Changes to a minibinder against a bacterial CENP-V/GFA domain-containing protein

The target is a CENP-V/GFA domain-containing protein from bacteria.

Target sequence: MTDQSVRMLAGRCLCGAVHFVVADEFRYAANCHCVDCRRTTGSAFKPFAGIERAKFTVTEGADHLQTYGEENAHNGRCGKCGSFLYSVVRDGDYVHVALGPLADEPTIRPSEHIFVGSKAPWYTINDELPQYWAHVAHGPPINR

Starting binder sequence: GIFEGGAISMEEFERALRERPPREVVEALLRFAESIEETSPSQRRVIEEAIRKLRRQLRFANTDMYSPEVVARTYRDILRALGYRGV

The two are predicted to dock like this:
């Protein structure tokens, strides 16, 4: 028998009302500096990783989720404590999972900064990762 | 704009997606889709779904929820609904 097990990562909100699992098979990861990400997280940027929606599951407290948006394009957070957890993107095919709520370390690491054109002026990027003004499809990184 | 002379090829549209700010391209395509008149019921369903998808992409154009892949697919769907072949 071949071992086809996929490592599963657990995550949860601050208060513990919402739990999720996601396969350790993220397709991409980035640090998003857009204004929406800064506002929804209360942080300088949102570190996130993207994966097929079918590989992400809310395992406890789905009735406590508060969503902002539509079935195929929304942000999800805990309705009790407000922790931002994920976004459904790409017309419902993918989820962008916030990295902060993960209890288990993903194999993937963010490989770039995106929407640096909206970077908070009080935050300094100190790594060597490529920095894109907007989406990566929009041209070369601004720091290379 | 991008659609001043009517529909453009997928190649021209994909170039616009690469070369222009995302919000401008999505707004232009949304206005183009909204201007389409005299459709059959099946064409209307495709166009209305496209408009809903484009409004979502416009809302997210400057965020990580933006997907140029979805925008390009949506334009292709519009072209096919209007009877363009080979797109």
């Amino acid at each position: 028998m071949t071992d086809q097990s996929v490592r599963m990562l657990a995550g949860r909100c601050l208060c513990g009302a919402v739990h999720f699992v996601v396969a350790d098979e993220f397709r991409y990861a980035a640090n998003c500096h857009c204004v929406d990400c800064r506002r929804t997280t209360g942080s300088a940027f949102k570190p996130f990783a993207g994966i097929e929606r079918a590989k992400f599951t809310v395992t406890e407290g789905a009735d406590h989720l508060q969503t902002y948006g539509e079935e195929n394009a929304h942000n999800g957070r805990c309705g009790k404590c407000g922790s931002f957890l994920y976004s459904v993107v790409r017309d419902g095919d993918y989820v962008h999972v916030a990295l902060g709520p993960l209890a288990d370390e993903p194999t993937i690491r963010p490989s770039e900064h995106i929407f640096v054109g909206s970077k908070a002026p009080w935050y300094t990027i100190n790594d060597e990762l490529p920095q894109y003004w907007a989406h990566v499809a929009h041209g070369p990184p601004i720091n290379r | 704009g991008i659609f001043e002379g009517g529909a453009i090829s997928m190649e021209e549209f994909e170039r616009a997606l690469r070369e222009r700010p995302p919000r401008e391209v999505v707004e232009a395509l949304l206005r183009f889709a909204e201007s389409i008149e005299e459709t059959s019921p099946s064409q209307r369903r495709v166009i209305e779904e496209a408009i809903r998808k484009l409004r979502r992409q416009l809302r997210f154009a400057n965020t990580d929820m933006y997907s140029p892949e979805v925008v390009a697919r949506t334009y292709r769907d519009i072209l096919r609904a209007l009877g363009y072949r080979g797109v």

All structures here are computer models, and every verdict on binding is a prediction drawn from the modeled interface, with nothing measured.

1. The first mutant carries K53P and S67T, and scores far below the starting binder, which remains the current lead. Binder K53, in helix 3, normally lies against target D91 and forms a salt bridge with it, while binder S67, in the loop after that helix, rests on target R90. The mutant cannot be placed reliably, so its contacts are unknown. Proline removes the positive charge and may distort the helix, and threonine may crowd the loop, but either could be responsible.

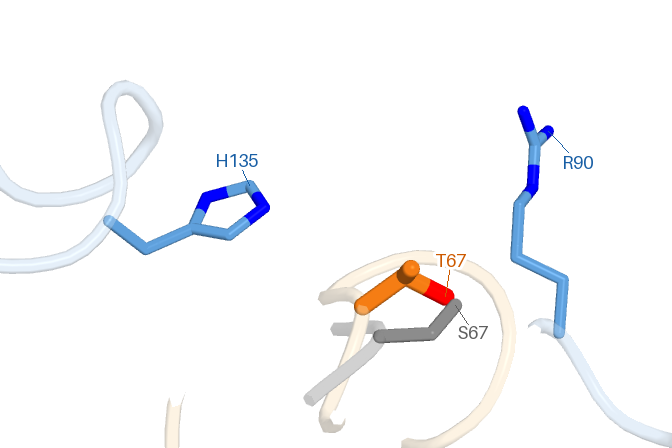
S67T near target R90 and H135, with the mutant laid onto the earlier design's pose; in close-ups the old side chain is gray, the new one orange and the target's residues blue. In every panel, a dashed line is a polar contact in that particular model; only those that persist from model to model count as bonds in the text.

2. P22K with E69D is predicted to weaken binding, and both are dropped. Lysine at binder position 22, in helix 2, still touches target H138, and the shorter aspartate in helix 4 keeps the salt bridge to target R90. What disappears is the backbone hydrogen bonding from binder L17 and R20 to target H138. Proline's rigid ring may help hold that stretch of backbone in place, though E69D could also contribute.

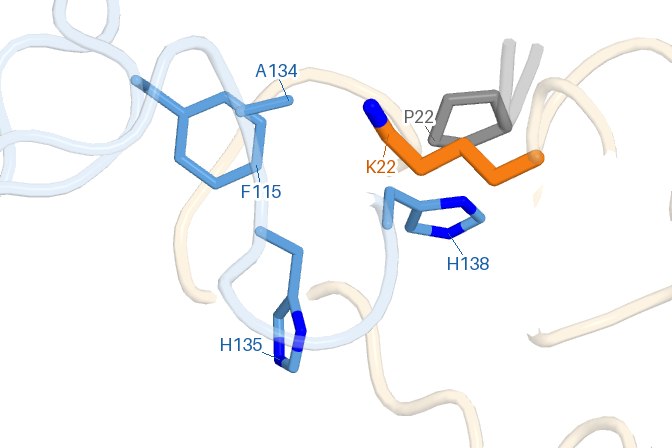
P22K with target F115, A134, H135 and H138.

3. A28E with A72L comes out ahead in the prediction, and this mutant becomes the current lead. The binder positions lie in helices 2 and 4, and neither has a consistent contact with the target before or after, so the contacts don't explain the gain. Glutamate and leucine both suit helices and might help the binder's own fold.

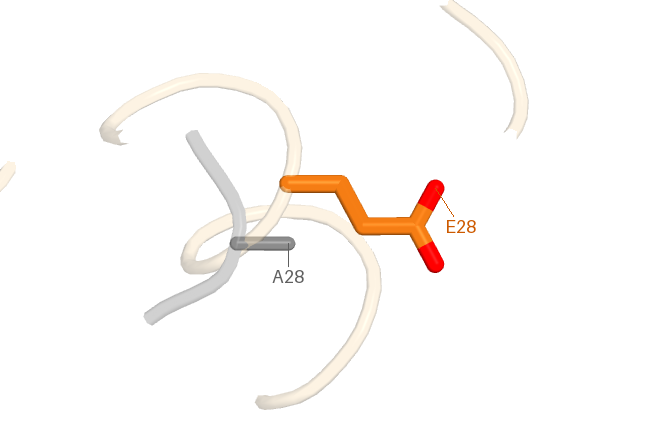
A28E, with no target residue close enough to be drawn.

4. For D64I with E69D, the predicted effect is negative, and the current lead stays. Binder D64, in the loop between helices 3 and 4, nestles against target C32, F48 and H96, with a salt bridge to target K46 and a hydrogen bond to H96. Isoleucine keeps the packing and also reaches target C34 and C37, but can make neither polar bond. Binder D69 still pairs with target R90 and binder S67 gains a hydrogen bond to that residue's backbone, while binder T63 loses target C34. The likeliest reading is that extra hydrophobic contact cannot replace the carboxylate, although E69D is again present.

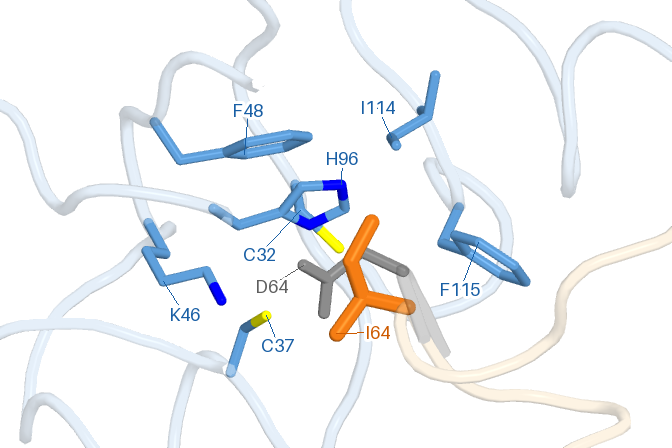
D64I among target C32, C37, K46, F48 and H96.

5. T63S with M65S scores below the current lead and is not kept. In the same binder loop, T63 touches target C34 and D36, whereas serine, a methyl group smaller, retains only D36. Binder M65 stretches across target A73, H74 and V89, but S65 merely grazes V89. Both changes remove nonpolar bulk, which suggests that the loop needs to fill the space on either side of D64.

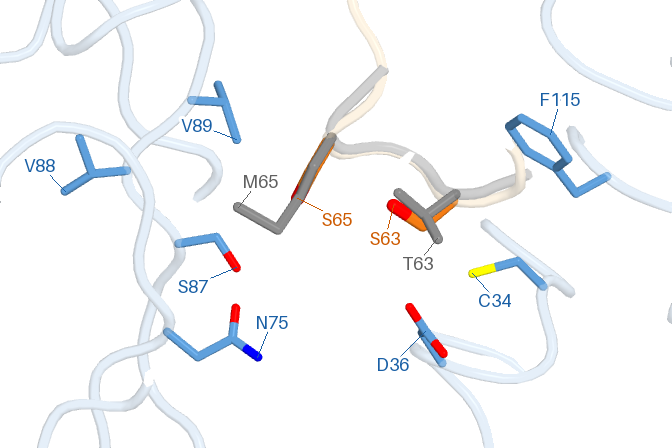
M65S and T63S near target C34, D36, S87 and V89.

6. F60N leaves predicted binding essentially unchanged and is not carried forward. Binder F60, in helix 3, leans on target A73, and asparagine makes no lasting contact with the target. With only one change involved, this suggests that the ring's contact with a small alanine contributes little in this design.

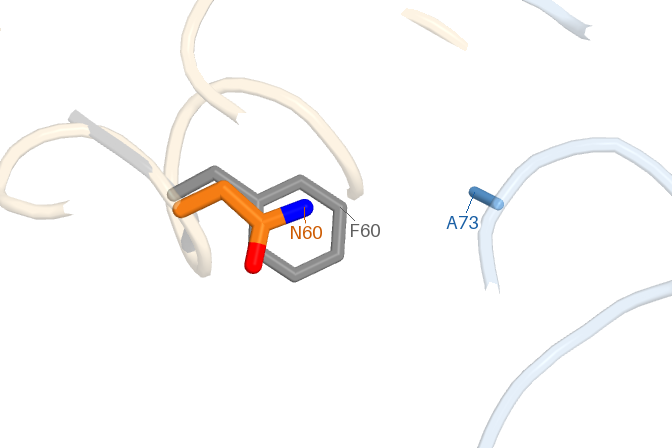
F60N beside target A73.

7. R56K with E69N is predicted to diminish binding, so the current lead holds. Binder R56, in helix 3, forms salt bridges with target E70 and D91. Lysine, lacking arginine's broad charged tip, keeps only E70, which it also lies against. Meanwhile neutral N69 gives up the salt bridge to target R90 and only brushes it. Reduced charge pairing is a possible cause, but the pair cannot show whether either lost bridge matters alone.

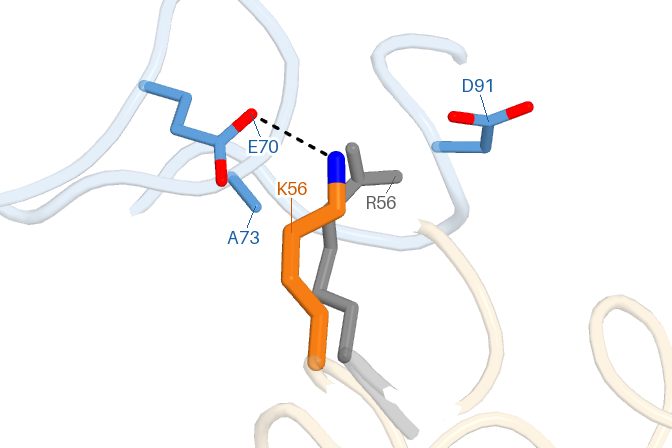
R56K with target E70, A73 and D91.

8. N62V with V70E comes out far behind in the prediction and is discarded. Binder N62, in the loop, only skims target C34 and F115, while binder V70, in helix 4, sits against target R90 and D91. No dependable bound structure emerges for the mutant. Glutamate might seem a good partner for R90, but it would also put a longer, negative side chain next to D91. Valine could also strain the loop, since it tolerates fewer backbone shapes than asparagine.

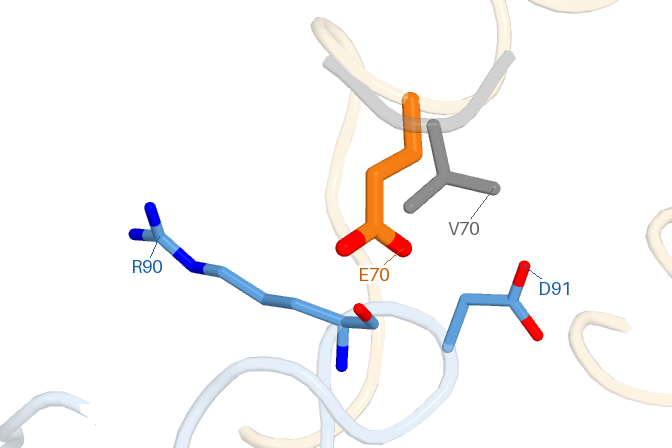
V70E next to target R90 and D91.

9. The predicted effect of L17A with Y66H is negative, and neither is retained. Position 17, in binder helix 1, is in faint contact with target H138 either way. The loop's Y66 touches target H135 and H138, but the smaller histidine keeps only H135. Binder P21, P22 and R59 pick up contacts with target W133, F115 and Y68 respectively, while salt bridges from binder R59 to target E70 and from binder R73 to target D93 vanish. Such scattered differences suggest that the binder settles differently, with no single loss clearly to blame.

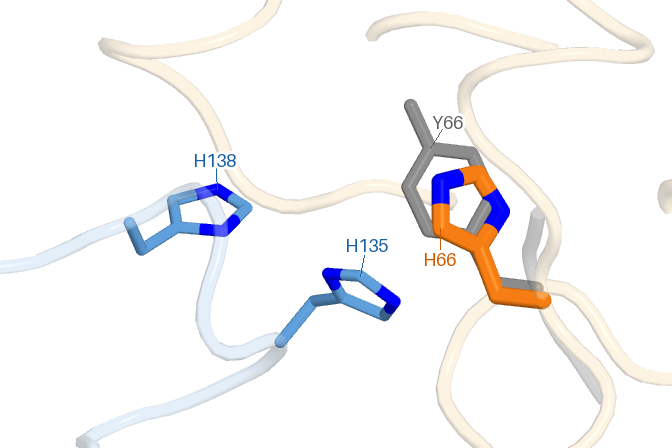
Y66H near target H135 and H138.

10. S42E with A61V is predicted to boost binding, and both join the current lead. Position 42, in binder helix 3, has no regular contact with the target as serine or glutamate. Position 61, in the loop, only grazes target F115 as alanine or valine. The contacts offer no explanation, though glutamate's greater helix preference or a steadier loop could play a part.

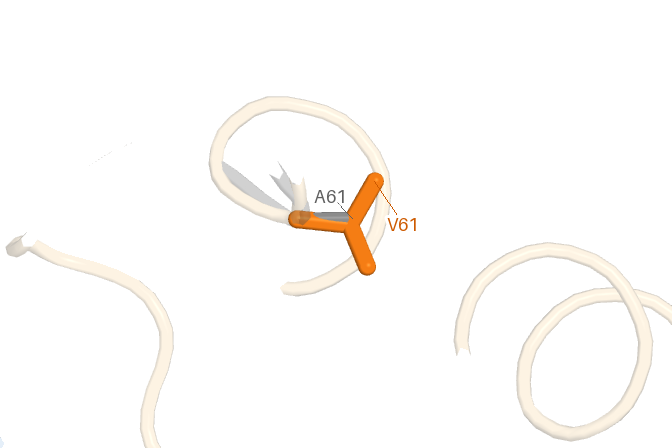
A61V, with no target residue near enough to be drawn.

11. P22F with R73K scores far below the current lead, and both are set aside. Phenylalanine at binder position 22 still meets target H138, as proline does. Binder R73, in helix 4, has a salt bridge to target D93, whereas the shorter lysine has no stable target contact. That lost bridge is the visible difference, but losing proline's backbone constraint may also contribute to so large a drop.

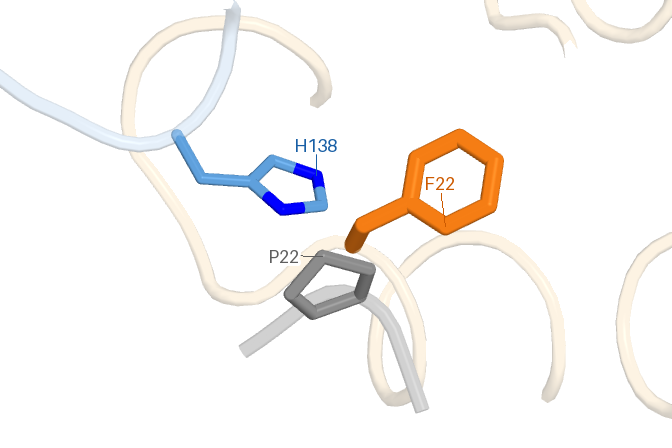
P22F beside target H138.

12. L17F with D64S is predicted to weaken binding and goes no further. Binder F17 lies against target H138 and makes a backbone hydrogen bond to it, where leucine has only a glancing contact. Binder Y66 also gains packing and a hydrogen bond with target H138, and binder P22 reaches target A134. However, S64 keeps just target C32 and a hydrogen bond to K46, giving up the salt bridge and the contacts with F48 and H96. The gains around H138 apparently cannot make up for a small, neutral residue at 64.

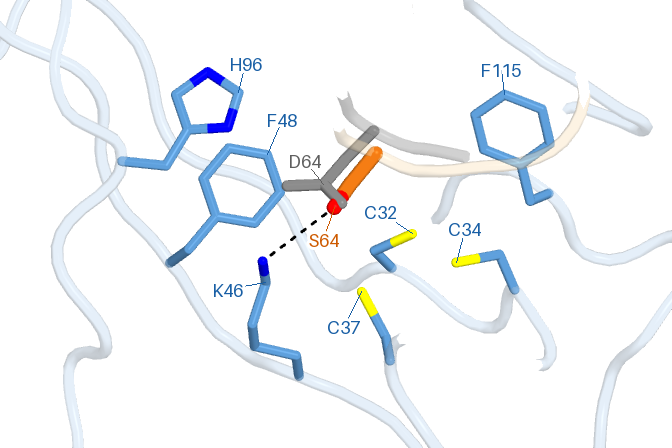
D64S among target C32, K46, F48 and H96.

13. P22E with N62S comes out behind in the prediction, leaving the current lead in place. Binder E22 still touches target H138, and binder S62 skims target C34 and F115 just as asparagine does, so the contacts don't account for the loss. Positive, aromatic and negative replacements for P22 have now all appeared in lower-ranked mutants. That hints at a role for proline's shape, though each came with a second change.

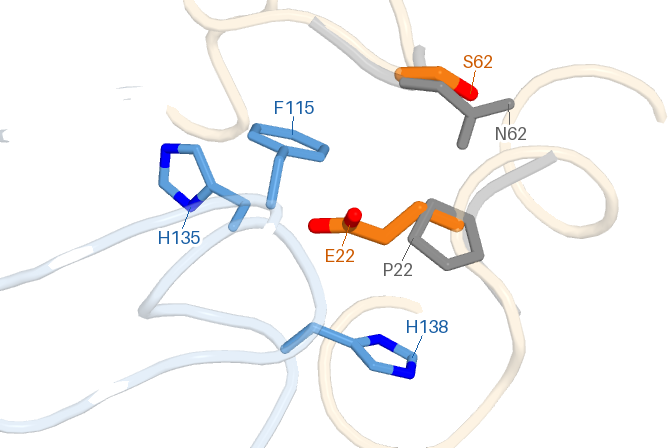
P22E and N62S with target F115, H135 and H138.

14. R56P is predicted to strengthen binding and enters the current lead. Binder R56 has salt bridges to target E70 and D91 and touches target A73. Proline forfeits the bridges and tucks against E70 and A73. Further along the binder, R59 gains a hydrogen bond and packing with target Y68, and F60 now reaches Y68 too. Proline usually disrupts helices, but here a compact side chain or a local bend may seat the end of helix 3 better. This isolated change shows that the bridges from 56 are dispensable in the model, so losing one is not a sufficient explanation for mutant 7.

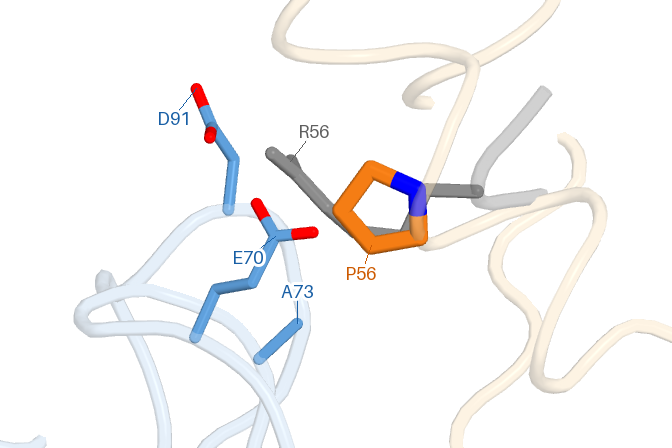
R56P with target E70, A73 and D91.

15. For D64L with S67Y, the predicted effect is strongly negative, and the pair is rejected. The model finds no trustworthy placement for this mutant. Leucine cannot reproduce binder D64's salt bridge to target K46 or its hydrogen bond to target H96, and tyrosine puts a large ring where the binder's small S67 rests against target R90. Lost polar bonds and crowding are both plausible causes.

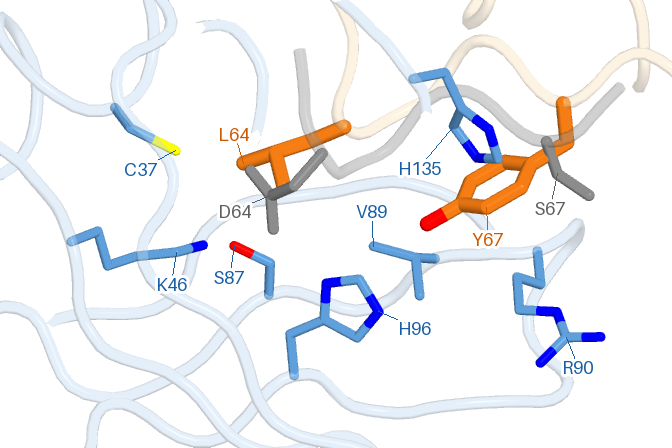
D64L and S67Y near target K46, R90, H96 and H135.

16. R59L with D64A is predicted to diminish binding sharply, so the current lead is unchanged. Again the bound position is too uncertain to read contacts from. Leucine lacks the polar tip that would let binder R59 hydrogen-bond to target Y68, and alanine has neither the charge nor the reach of binder D64 toward target K46 and H96. The mutant probably undermines both sites together.

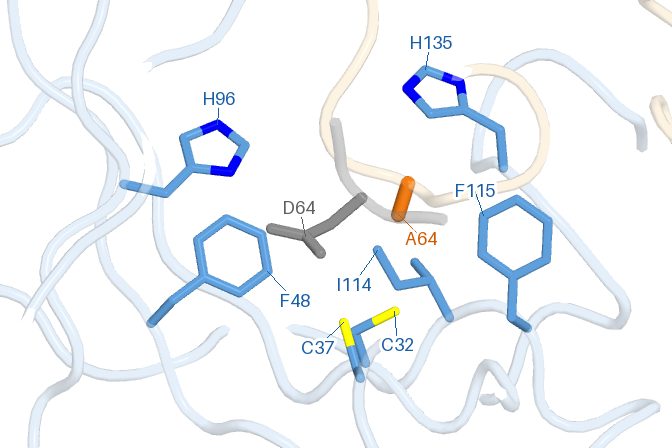
D64A with target C32, C37, F48 and H96.

17. R18Q with D64M comes out far behind in the prediction and is also dropped. Binder R18, in helix 1, lightly touches target A137 and H138, and glutamine loses that contact. Methionine fits against target C32, C37, K46, F48 and H96, but without the salt bridge or hydrogen bond, and binder R59 no longer rests on target Y68. Since R18's contact is marginal, the missing carboxylate is the stronger suspect: filling this site seems not to be enough.

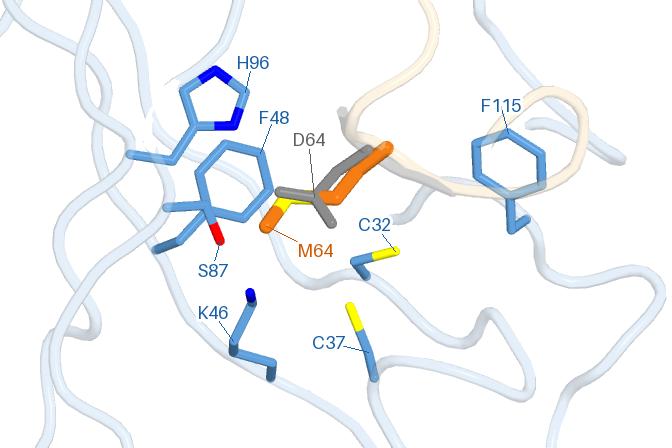
D64M among target C32, C37, K46, F48 and H96.

18. R52Y scores about level with the current lead and is not adopted. Binder R52, in helix 3, has a salt bridge to target D91. Tyrosine instead lies against target N72 and hydrogen-bonds to its side chain and backbone. Binder R59 gains a salt bridge to target E70 and binder E49 no longer sits close to the like-charged target D91, but binder Y66 loses target H135. The gains and losses appear to cancel.

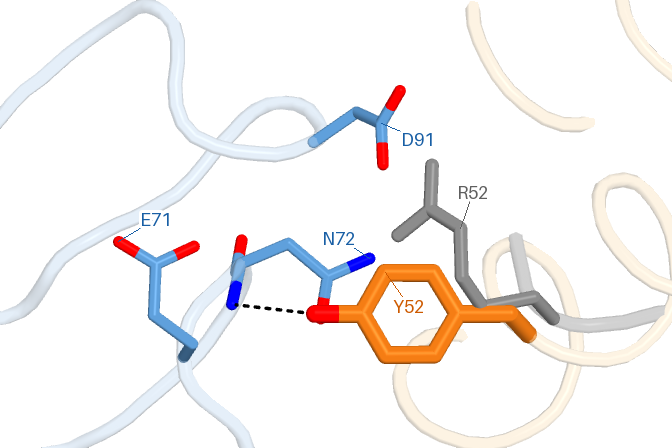
R52Y near target E71, N72 and D91.

19. A16L makes no real difference to predicted binding, so alanine stays. This position in binder helix 1 has no persistent target contact with either side chain. A salt bridge from binder R59 to target E70 appears here too, again without an overall gain, which suggests it adds little.

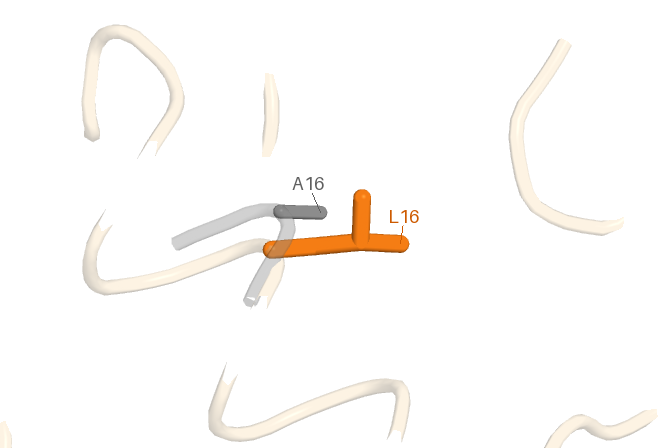
A16L, with no target residue within drawing range.

The best design overall is mutant 14, which carries A28E, S42E, R56P, A61V and A72L. It scores far above the starting binder in the prediction, and its interface is modeled with confidence.

Final binder sequence: GIFEGGAISMEEFERALRERPPREVVEELLRFAESIEETSPEQRRVIEEAIRKLRPQLRFVNTDMYSPEVVLRTYRDILRALGYRGV

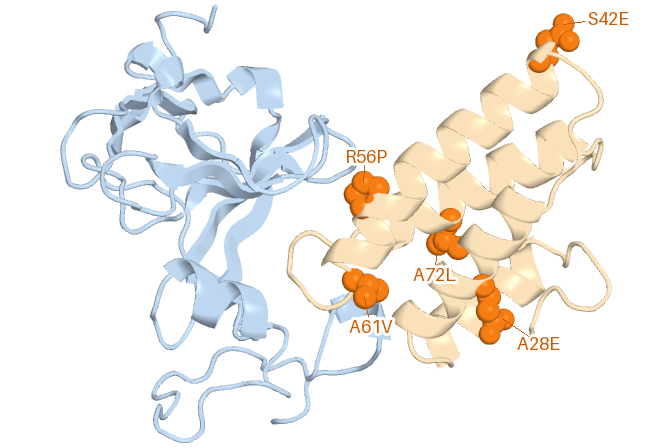
The whole final complex, with the target pale blue, the binder pale orange and the side chains that differ from the start as orange spheres.

The predictions favor, above all, keeping the binder's loop around position 64. Aspartate there supplies a short, negative side chain that pairs with target K46 and hydrogen-bonds to H96 while fitting against C32 and F48. Every mutant with a hydrophobic or small neutral replacement falls behind, although each carries a second change. Around it, the favored residues are threonine at 63 against target C34 and D36, a long nonpolar methionine at 65 across target A73, H74, S87 and V89, and tyrosine at 66 by target H135.

In binder helix 3, the predictions favor proline at 56 against target E70 and A73, with R59 and F60 meeting target Y68. Positive K53 and R52 face target D91, though tyrosine does about as well at 52. Target R90 is met by the binder's small S67 and nonpolar V70, and target H138 by binder P22. The changes at 28, 42, 61 and 72 also help in their respective pairs, despite little or no target contact.

The clearest thing to avoid is losing the carboxylate at 64. On weaker evidence, all from paired changes, the predictions also discourage shrinking 63 and 65, replacing P22, E69 or R73, and putting proline at 53, leucine at 59, a bulky ring at 67 or a negative charge at 70.